A proline in a surface loop, beside a short helix bearing leucine and isoleucine side chains, marks the site on this target, a transcriptional regulator from Lichenibacterium sp. 6Y81. The binder is a helical minibinder of 79 residues.

Target sequence: MLTGTQLKAARALLGLQRSKLAERMCLPTLIIRLAESSDGECPVTVARARQIQGYLERQGIEFLPVGSEPAARLMVGAIGA

Starting binder: SDEEERELRELIPELIEMLRNNDDPRRVRAYAIFLISYMEEDGGSPSRLAPLLREVSRVPNELAEEIARLIRRVLEEID

In silico complex, binder last:
């Protein structure tokens, strides 16, 4: 399950503010604020967490296992192949 | 703001669905606490919290009862 730590790390890697990520995903900014309100599992539905995770993966983010440092990284040349 | 209130109206049904689906209690509590804090922000509004309490009270499980008690405590503090 996507965590708030993973989401924050992914957003930082993309250089996006919460409002900008929400805009790109066509989601309310309040949903992103909620998702980041816990460092553990995002306090949203499973479907919502998968939606956010999937979008970020399509932008080139690789999420590492929960508890990893870093929590996420940018993939090099992997997506679209 | 009016946009945030519209967004808030989308979040209440989502919390209710999480409660009905017996979602992870930690996630449900964090969601509920976020909503309650947001609704109570700067002046608090019983008009926002009372509908939330009503909807949560309709869900027959222990976690919903816990969240309903929390909302009632918050409503009492506004009074």
């Amino acid at each position: 399950m996507l965590t708030g730590t993973q989401l924050k790390a992914a957003r930082a890697l993309l250089g996006l503010q919460r409002s900008k990520l929400a805009e790109r995903m066509c989601l309310p900014t309040l949903i992103i604020r909620l998702a980041e309100s816990s460092d553990g599992e995002c306090p949203v539905t499973v479907a919502r967490a998968r939606q956010i995770q999937g979008y970020l993966e399509r932008q080139g983010i690789e999420f590492l296992p929960v508890g990893s440092e870093p929590a996420a990284r940018l993939m090099v040349g992997a997506i679209g192949a | 703001s009016d946009e945030e209130e519209r967004e808030l109206r989308e979040l209440i049904p989502e919390l209710i669905e999480m409660l009905r689906n017996n979602d992870d209690p930690r996630r449900v509590r964090a969601y509920a606490i976020f909503l309650i804090s947001y609704m109570e922000e700067d002046g608090g509004s019983p008009s926002r919290l009372a509908p939330l309490l009503r909807e949560v009270s309709r869900v027959p499980n222990e976690l919903a009862e816990e969240i309903a008690r929390l909302i009632r405590r918050v409503l009492e503090e506004i009074d």

Every structure and outcome here is computed, and none is measured. Each trial makes substitutions in the working design, the best binder so far, and is compared with it.

## Trial 1

Glu7Gln+Glu10Asn+Glu14Ala removes acids from the binder's first helix. Glu7 contacts target Pro28 and Leu30, Glu10 grazes target Pro28, and Glu14 hydrogen-bonds to target Thr45 and pairs with Arg48. The result is predicted to be a looser binder, with no reliable pose. Losing the salt bridge may contribute, but no substitution is isolated.

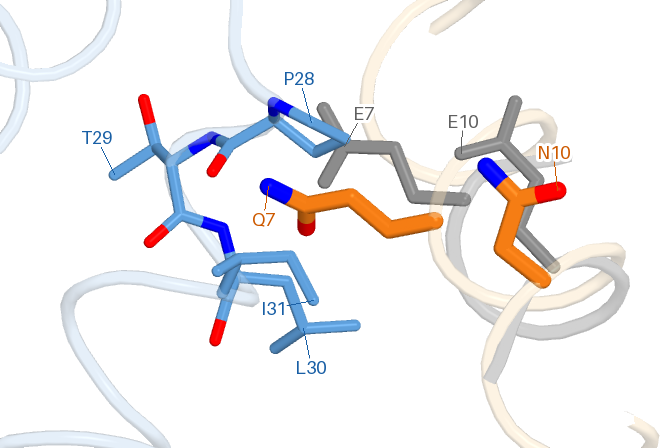
Glu7Gln and Glu10Asn, overlaid on the earlier pose near target Pro28 and Leu30, with old side chains gray, new ones orange and target residues blue. Throughout, dashed lines are the polar contacts of just the one model drawn; the description keeps to bonds found in a majority of the models.

## Trial 2

Glu7Asn alone shortens a side chain that lies against target Pro28 and Leu30 and hydrogen-bonds to the Leu30 backbone. This binder is expected to bind less avidly. Its placement is uncertain; asparagine may lack the reach or charge that suits this spot.

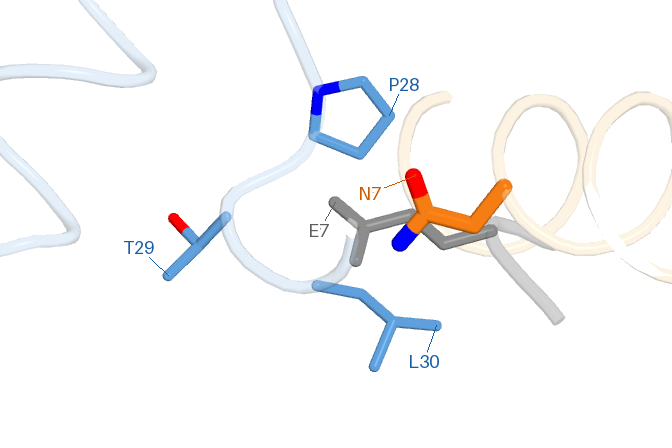
Glu7Asn beside target Pro28, Thr29 and Leu30.

## Trial 3

In Glu4Ile+Met18Ser+Phe34Ala, Glu4 has no stable contact, Met18 rests on target Val44 and Thr45, and Phe34 covers target Leu30, Arg33 and Leu34. The variant is predicted to bind less avidly. No dependable pose emerges, plausibly because much nonpolar surface disappears.

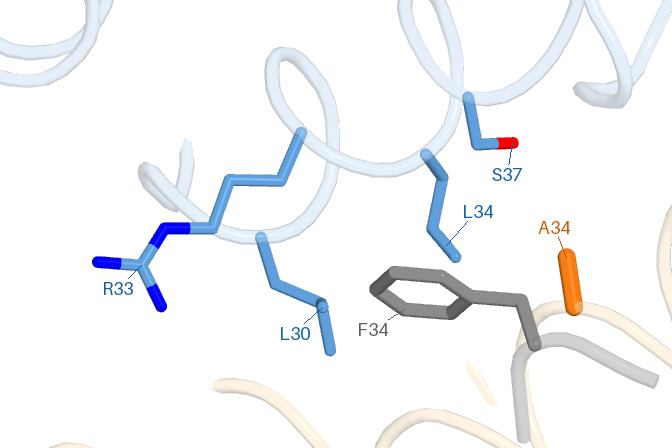
Phe34Ala facing target Leu30, Arg33 and Leu34.

## Trial 4

Leu11Phe enlarges a first-helix residue nestled against target Leu30 and Ile31. With it in the binder, predicted affinity falls. The pose is unresolved, and the rigid ring may be too bulky for the space leucine fills.

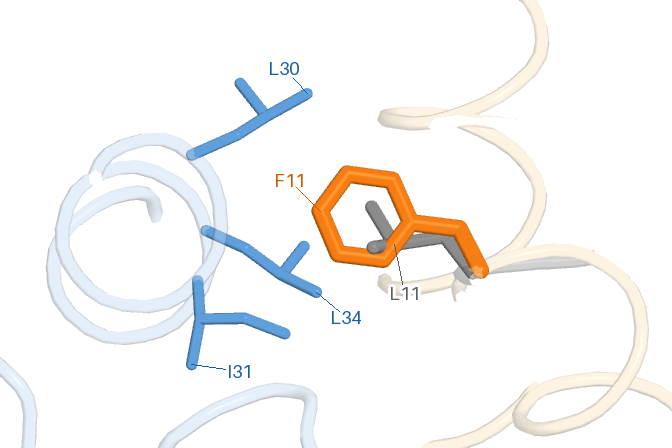
Leu11Phe near target Leu30, Ile31 and Leu34.

## Trial 5

Leu11Asn+Ala30Gly+Phe34Trp alters Leu11, on target Leu30 and Ile31; Ala30, on target Pro43; and Phe34, on target Leu30, Arg33 and Leu34. The modelled result is a looser binder without a convincing pose. A polar group in a greasy patch, a helix-loosening glycine or an oversized ring could each be responsible.

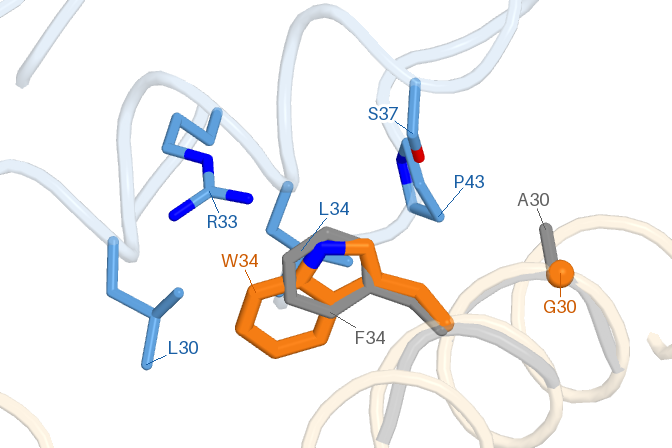
Phe34Trp and Ala30Gly, overlaid on the earlier pose near target Leu34 and Pro43.

## Trial 6

Met39Ile changes a second-helix residue with no lasting target contact. This binder is expected to bind about as avidly as the working design. Isoleucine also stays clear, and binder Met18 loses its touch on target Thr45 at no evident cost. The substitution is not kept.

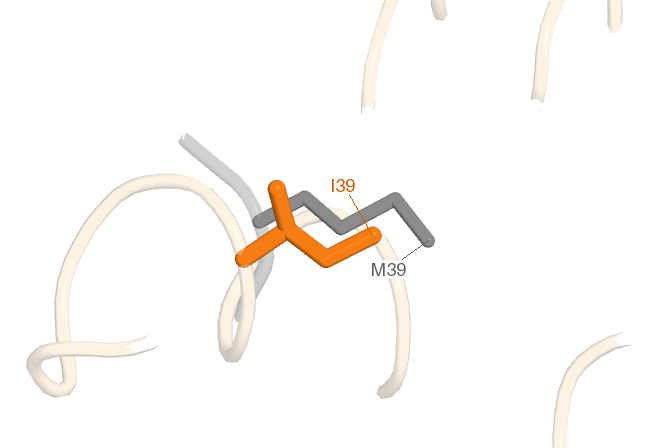
Met39Ile, with no target residue close enough to draw.

## Trial 7

Glu7Leu+Met18Ala+Tyr31Asn replaces the binder's contacts with target Pro28 and Leu30 (Glu7), Val44 and Thr45 (Met18), and Leu34, Pro43 and Val44 (Tyr31). The variant is predicted to bind less avidly and cannot be placed reliably. Reduced packing along the target loop is one possible cause.

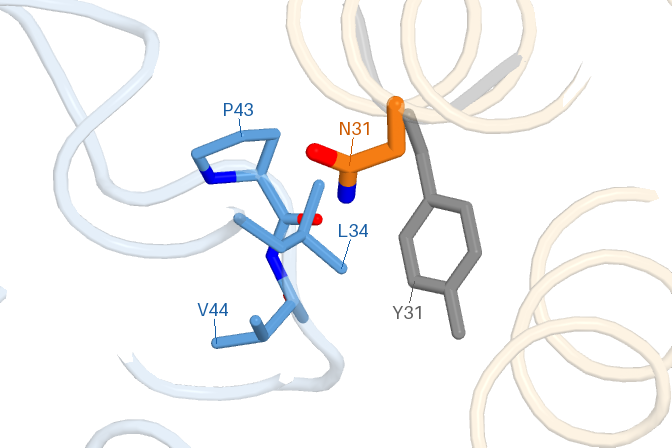
Tyr31Asn, overlaid on the earlier pose near target Leu34, Pro43 and Val44.

## Trial 8

Glu14Gln swaps acid for amide where the binder hydrogen-bonds to target Thr45 and forms a salt bridge with Arg48. Computed affinity falls, and the pose becomes uncertain. Glutamine has nearly the same shape, which suggests that the negative charge is what counts.

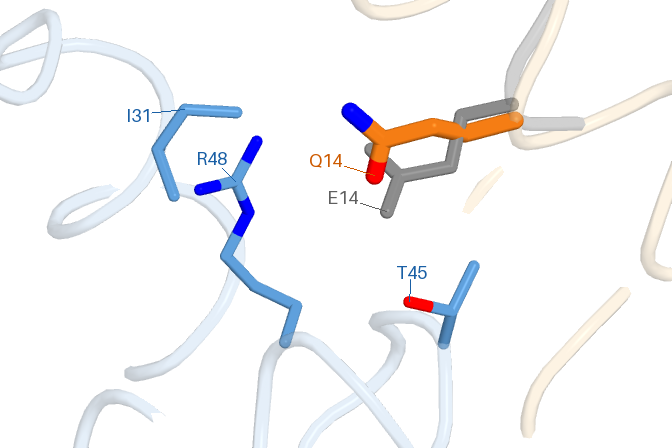
Glu14Gln near target Thr45 and Arg48.

## Trial 9

Glu7Tyr+Leu8Lys+Met18Tyr is confined to the first helix, where Glu7 meets target Pro28 and Leu30, Leu8 brushes target Leu30, and Met18 meets target Val44 and Thr45. A looser binder is predicted, with no trustworthy pose. The rings may crowd the interface, or lysine may disturb nonpolar packing.

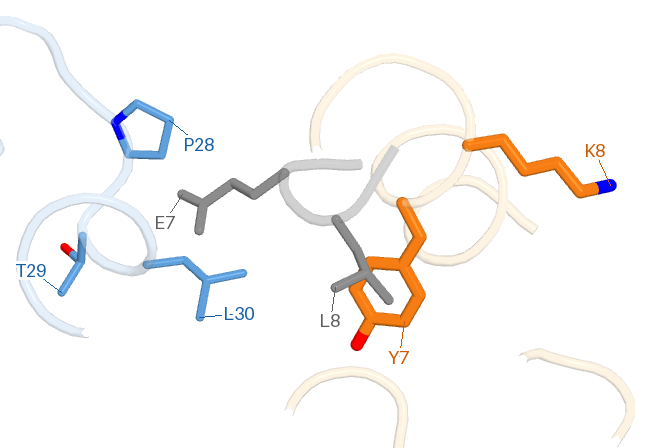
Glu7Tyr and Leu8Lys, overlaid on the earlier pose near target Pro28 and Leu30.

## Trial 10

Arg27Lys alters a second-helix residue that lies along target Met1, Glu41 and Pro43 and hydrogen-bonds to the Val44 backbone. This binder is expected to bind about as avidly as the working design. Lysine leaves target Met1 but keeps the hydrogen bond and pairs with target Glu41, so either long cation seems to serve. Arginine stays.

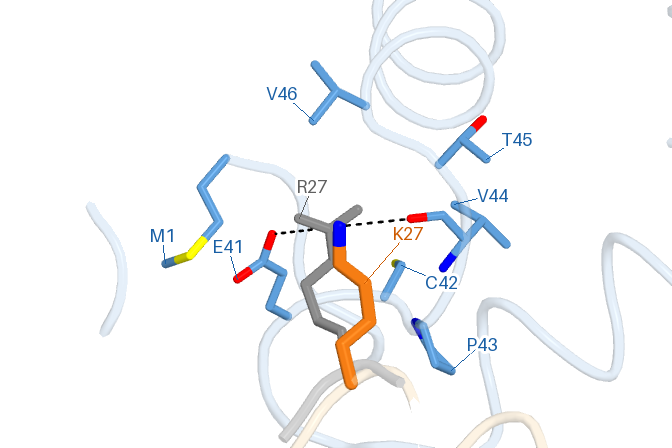
Arg27Lys along target Glu41, Pro43 and Val44.

## Trial 11

Arg27Pro+Tyr31Asn+Phe34Leu reworks the second helix, where Arg27 and Tyr31 meet the target loop around Pro43 and Phe34 covers target Leu30, Arg33 and Leu34. The variant is predicted to bind less avidly, and no clear pose appears. Proline cannot donate arginine's hydrogen bond, though the smaller replacements for the rings may also matter.

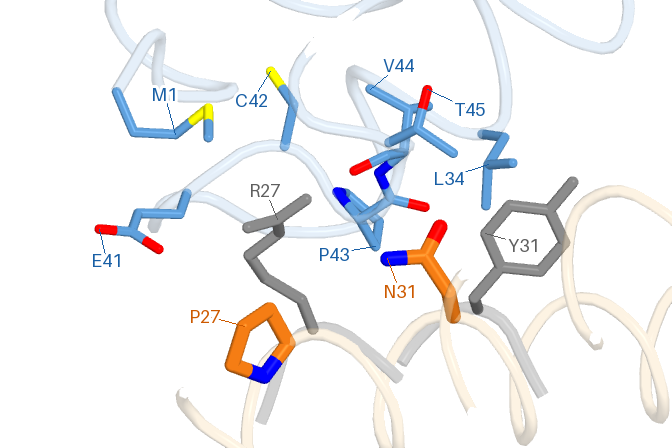
Arg27Pro and Tyr31Asn, overlaid on the earlier pose near target Pro43 and Val44.

## Trial 12

Tyr31His changes the ring that sits against target Leu34, Pro43 and Val44. Predicted affinity rises sharply. Histidine gives up Val44, keeps the other packing and hydrogen-bonds to the backbone of target Pro43. Binder Leu11 now reaches target Leu34, and binder Arg27 reaches target Cys42. The smaller, polar ring probably lets the surfaces settle closer while satisfying an exposed backbone group. It enters the working design.

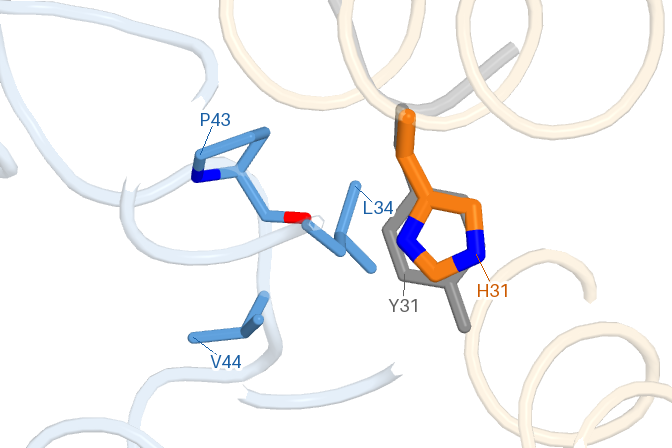
Tyr31His among target Leu34, Pro43 and Val44.

## Trial 13

Glu14Asp shortens the acid that now touches target Val44, hydrogen-bonds to the side chain and backbone of Thr45, and pairs with Arg48. The result is predicted to be a tighter binder, and it is carried forward. Aspartate loses the hydrogen bonds and the Val44 contact but retains Thr45 packing and the salt bridge. As with glutamine, the evidence points to charge, perhaps held here with less flexibility.

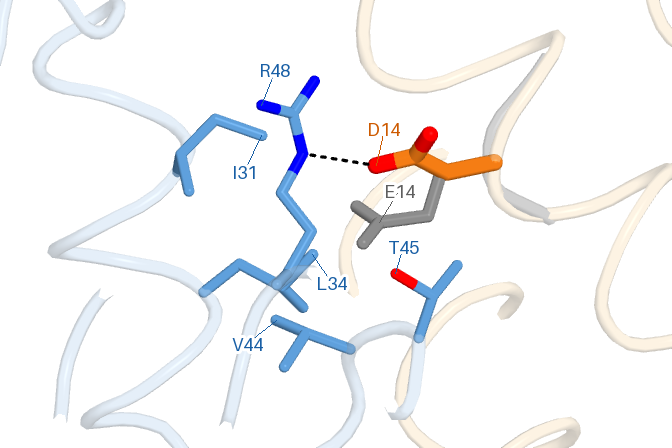
Glu14Asp near target Thr45 and Arg48.

## Trial 14

Pro13Ser+Val74Ala+Glu76Ala changes residues in the first and fourth helices, none in steady contact with the target. This binder is expected to bind more avidly, and all three substitutions are kept. The new residues make no steady contact either, so the interface does not explain the gain. Removing a helical proline might help the fold, but that is not tested alone.

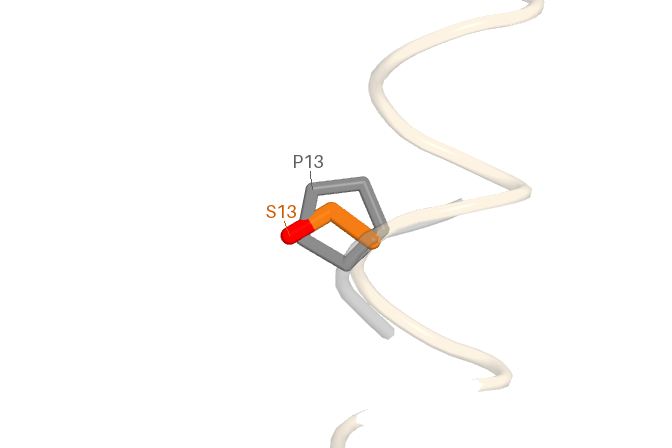
Pro13Ser, with no target residue close enough to draw.

## Trial 15

Tyr38Val trims a second-helix ring that leans on target Leu30. The variant is predicted to bind about as well as the working design. Valine still reaches Leu30, so a ring appears unnecessary, although binder Leu11, His31 and Phe34 each shed some packing. Tyrosine stays.

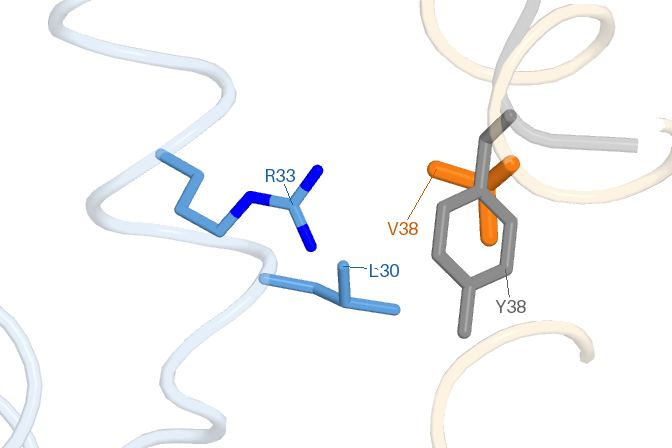
Tyr38Val near target Leu30 and Arg33.

## Trial 16

Asp23Gln lengthens and neutralizes a binder loop residue that has no persistent target contact. Modelled affinity falls. Glutamine reaches target Thr45 and Val46 and hydrogen-bonds to the Val46 backbone, while binder Glu17 picks up target Thr45. However, binder Leu11 loses target Ile31 and Leu34. New contacts at the edge may be drawing the binder away from more valuable nonpolar packing.

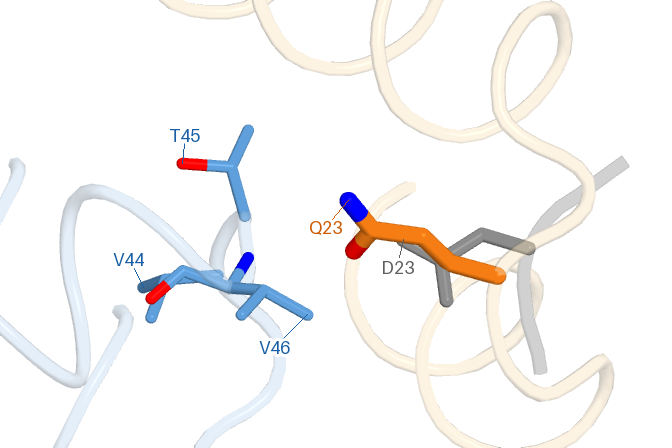
Asp23Gln beside target Val44, Thr45 and Val46.

## Trial 17

Arg27Phe replaces the side chain that spans target Met1, Glu41, Cys42 and Pro43, pairing with Glu41 and hydrogen-bonding to the Val44 backbone. The predicted result is a much looser binder. Phenylalanine keeps most of the packing but neither polar interaction, and binder His31 loses its packing against target Pro43. A backbone hydrogen bond from binder Glu7 to target Leu30 returns without compensating. Since lysine was tolerated, the position seems to need a positively charged hydrogen-bond donor.

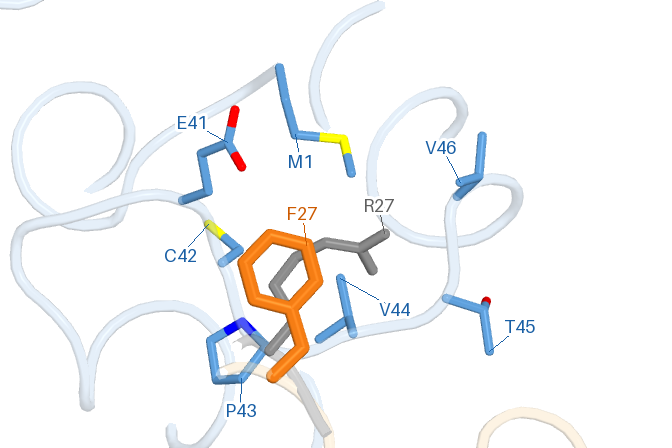
Arg27Phe along target Glu41, Pro43 and Val44.

## Trial 18

Glu41Arg reverses the charge of the binder's own Glu41, a second-helix residue with no regular target contact. This binder is expected to bind about as avidly as the working design. Arginine finds no partner either, which probably explains the indifference, and it is not kept.

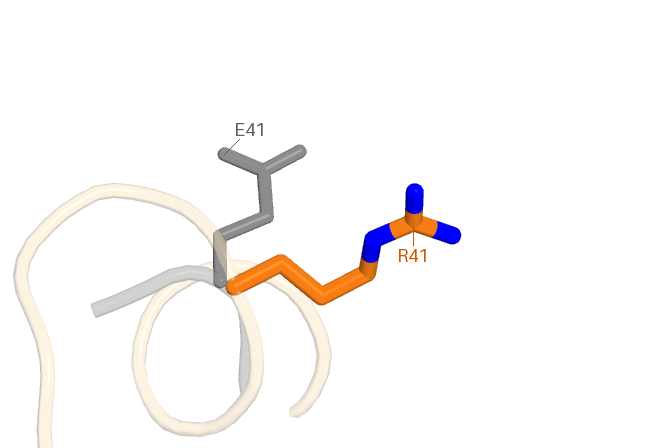
Binder Glu41Arg, with no target residue close enough to draw.

## Trial 19

Leu8Val shortens a first-helix residue that only brushes target Leu30. The variant is predicted to bind far less avidly. Valine makes no steady contact, but so faint a loss hardly explains the size of the drop. Leucine may support the binder's own helix packing, for which a β-branched residue could be ill suited.

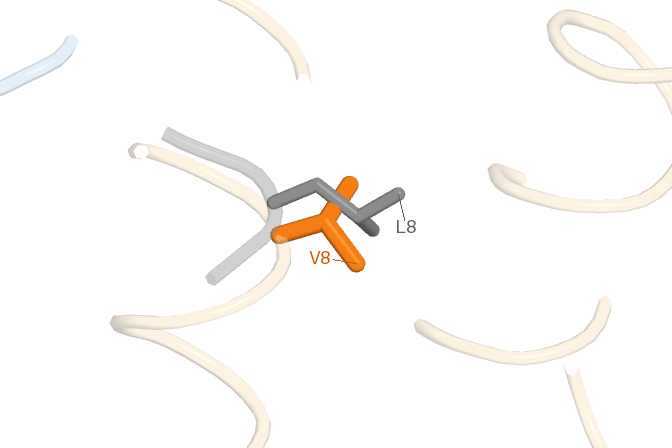
Leu8Val, with no target residue close enough to draw.

## What the target wants

The best design carries Pro13Ser+Glu14Asp+Tyr31His+Val74Ala+Glu76Ala. It is predicted to bind far better than the starting binder, with a confidently modelled interface.

Final binder: SDEEERELRELISDLIEMLRNNDDPRRVRAHAIFLISYMEEDGGSPSRLAPLLREVSRVPNELAEEIARLIRRALAEID

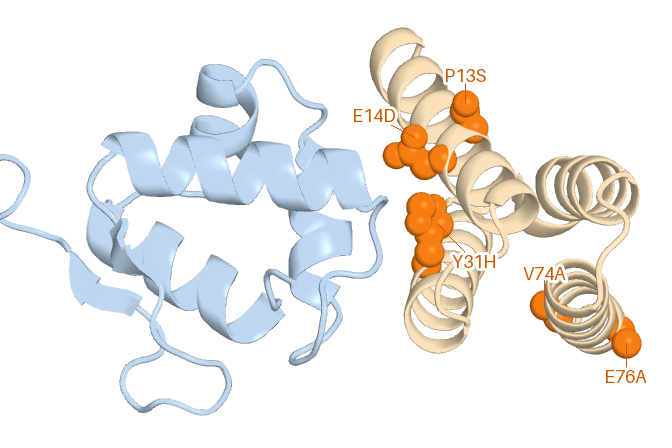
The final complex, with the target pale blue, the binder pale orange and side chains that differ from the start as orange spheres.

The predictions favor a nonpolar patch flanked by well-placed polar groups. Binder Leu11 and Phe34 cover the target helix around Leu30 and Leu34, with leucine preferred to phenylalanine at position 11. Position 38 accepts tyrosine or valine. Met18 and Ala30 add packing against the target loop, though they and Phe34 are never varied alone.

That loop appears to want hydrogen bonds to its backbone: histidine at binder position 31 for target Pro43, and arginine or lysine at position 27 for target Val44, with the positive charge also meeting target Glu41. Target Arg48 favors an acid at binder position 14, preferably aspartate, and in the final model it also pairs with binder Glu10.

The predictions argue for keeping binder Glu7 and Leu8, and against neutralizing position 14, putting phenylalanine at position 27, or adding edge contacts at the expense of Leu11's packing.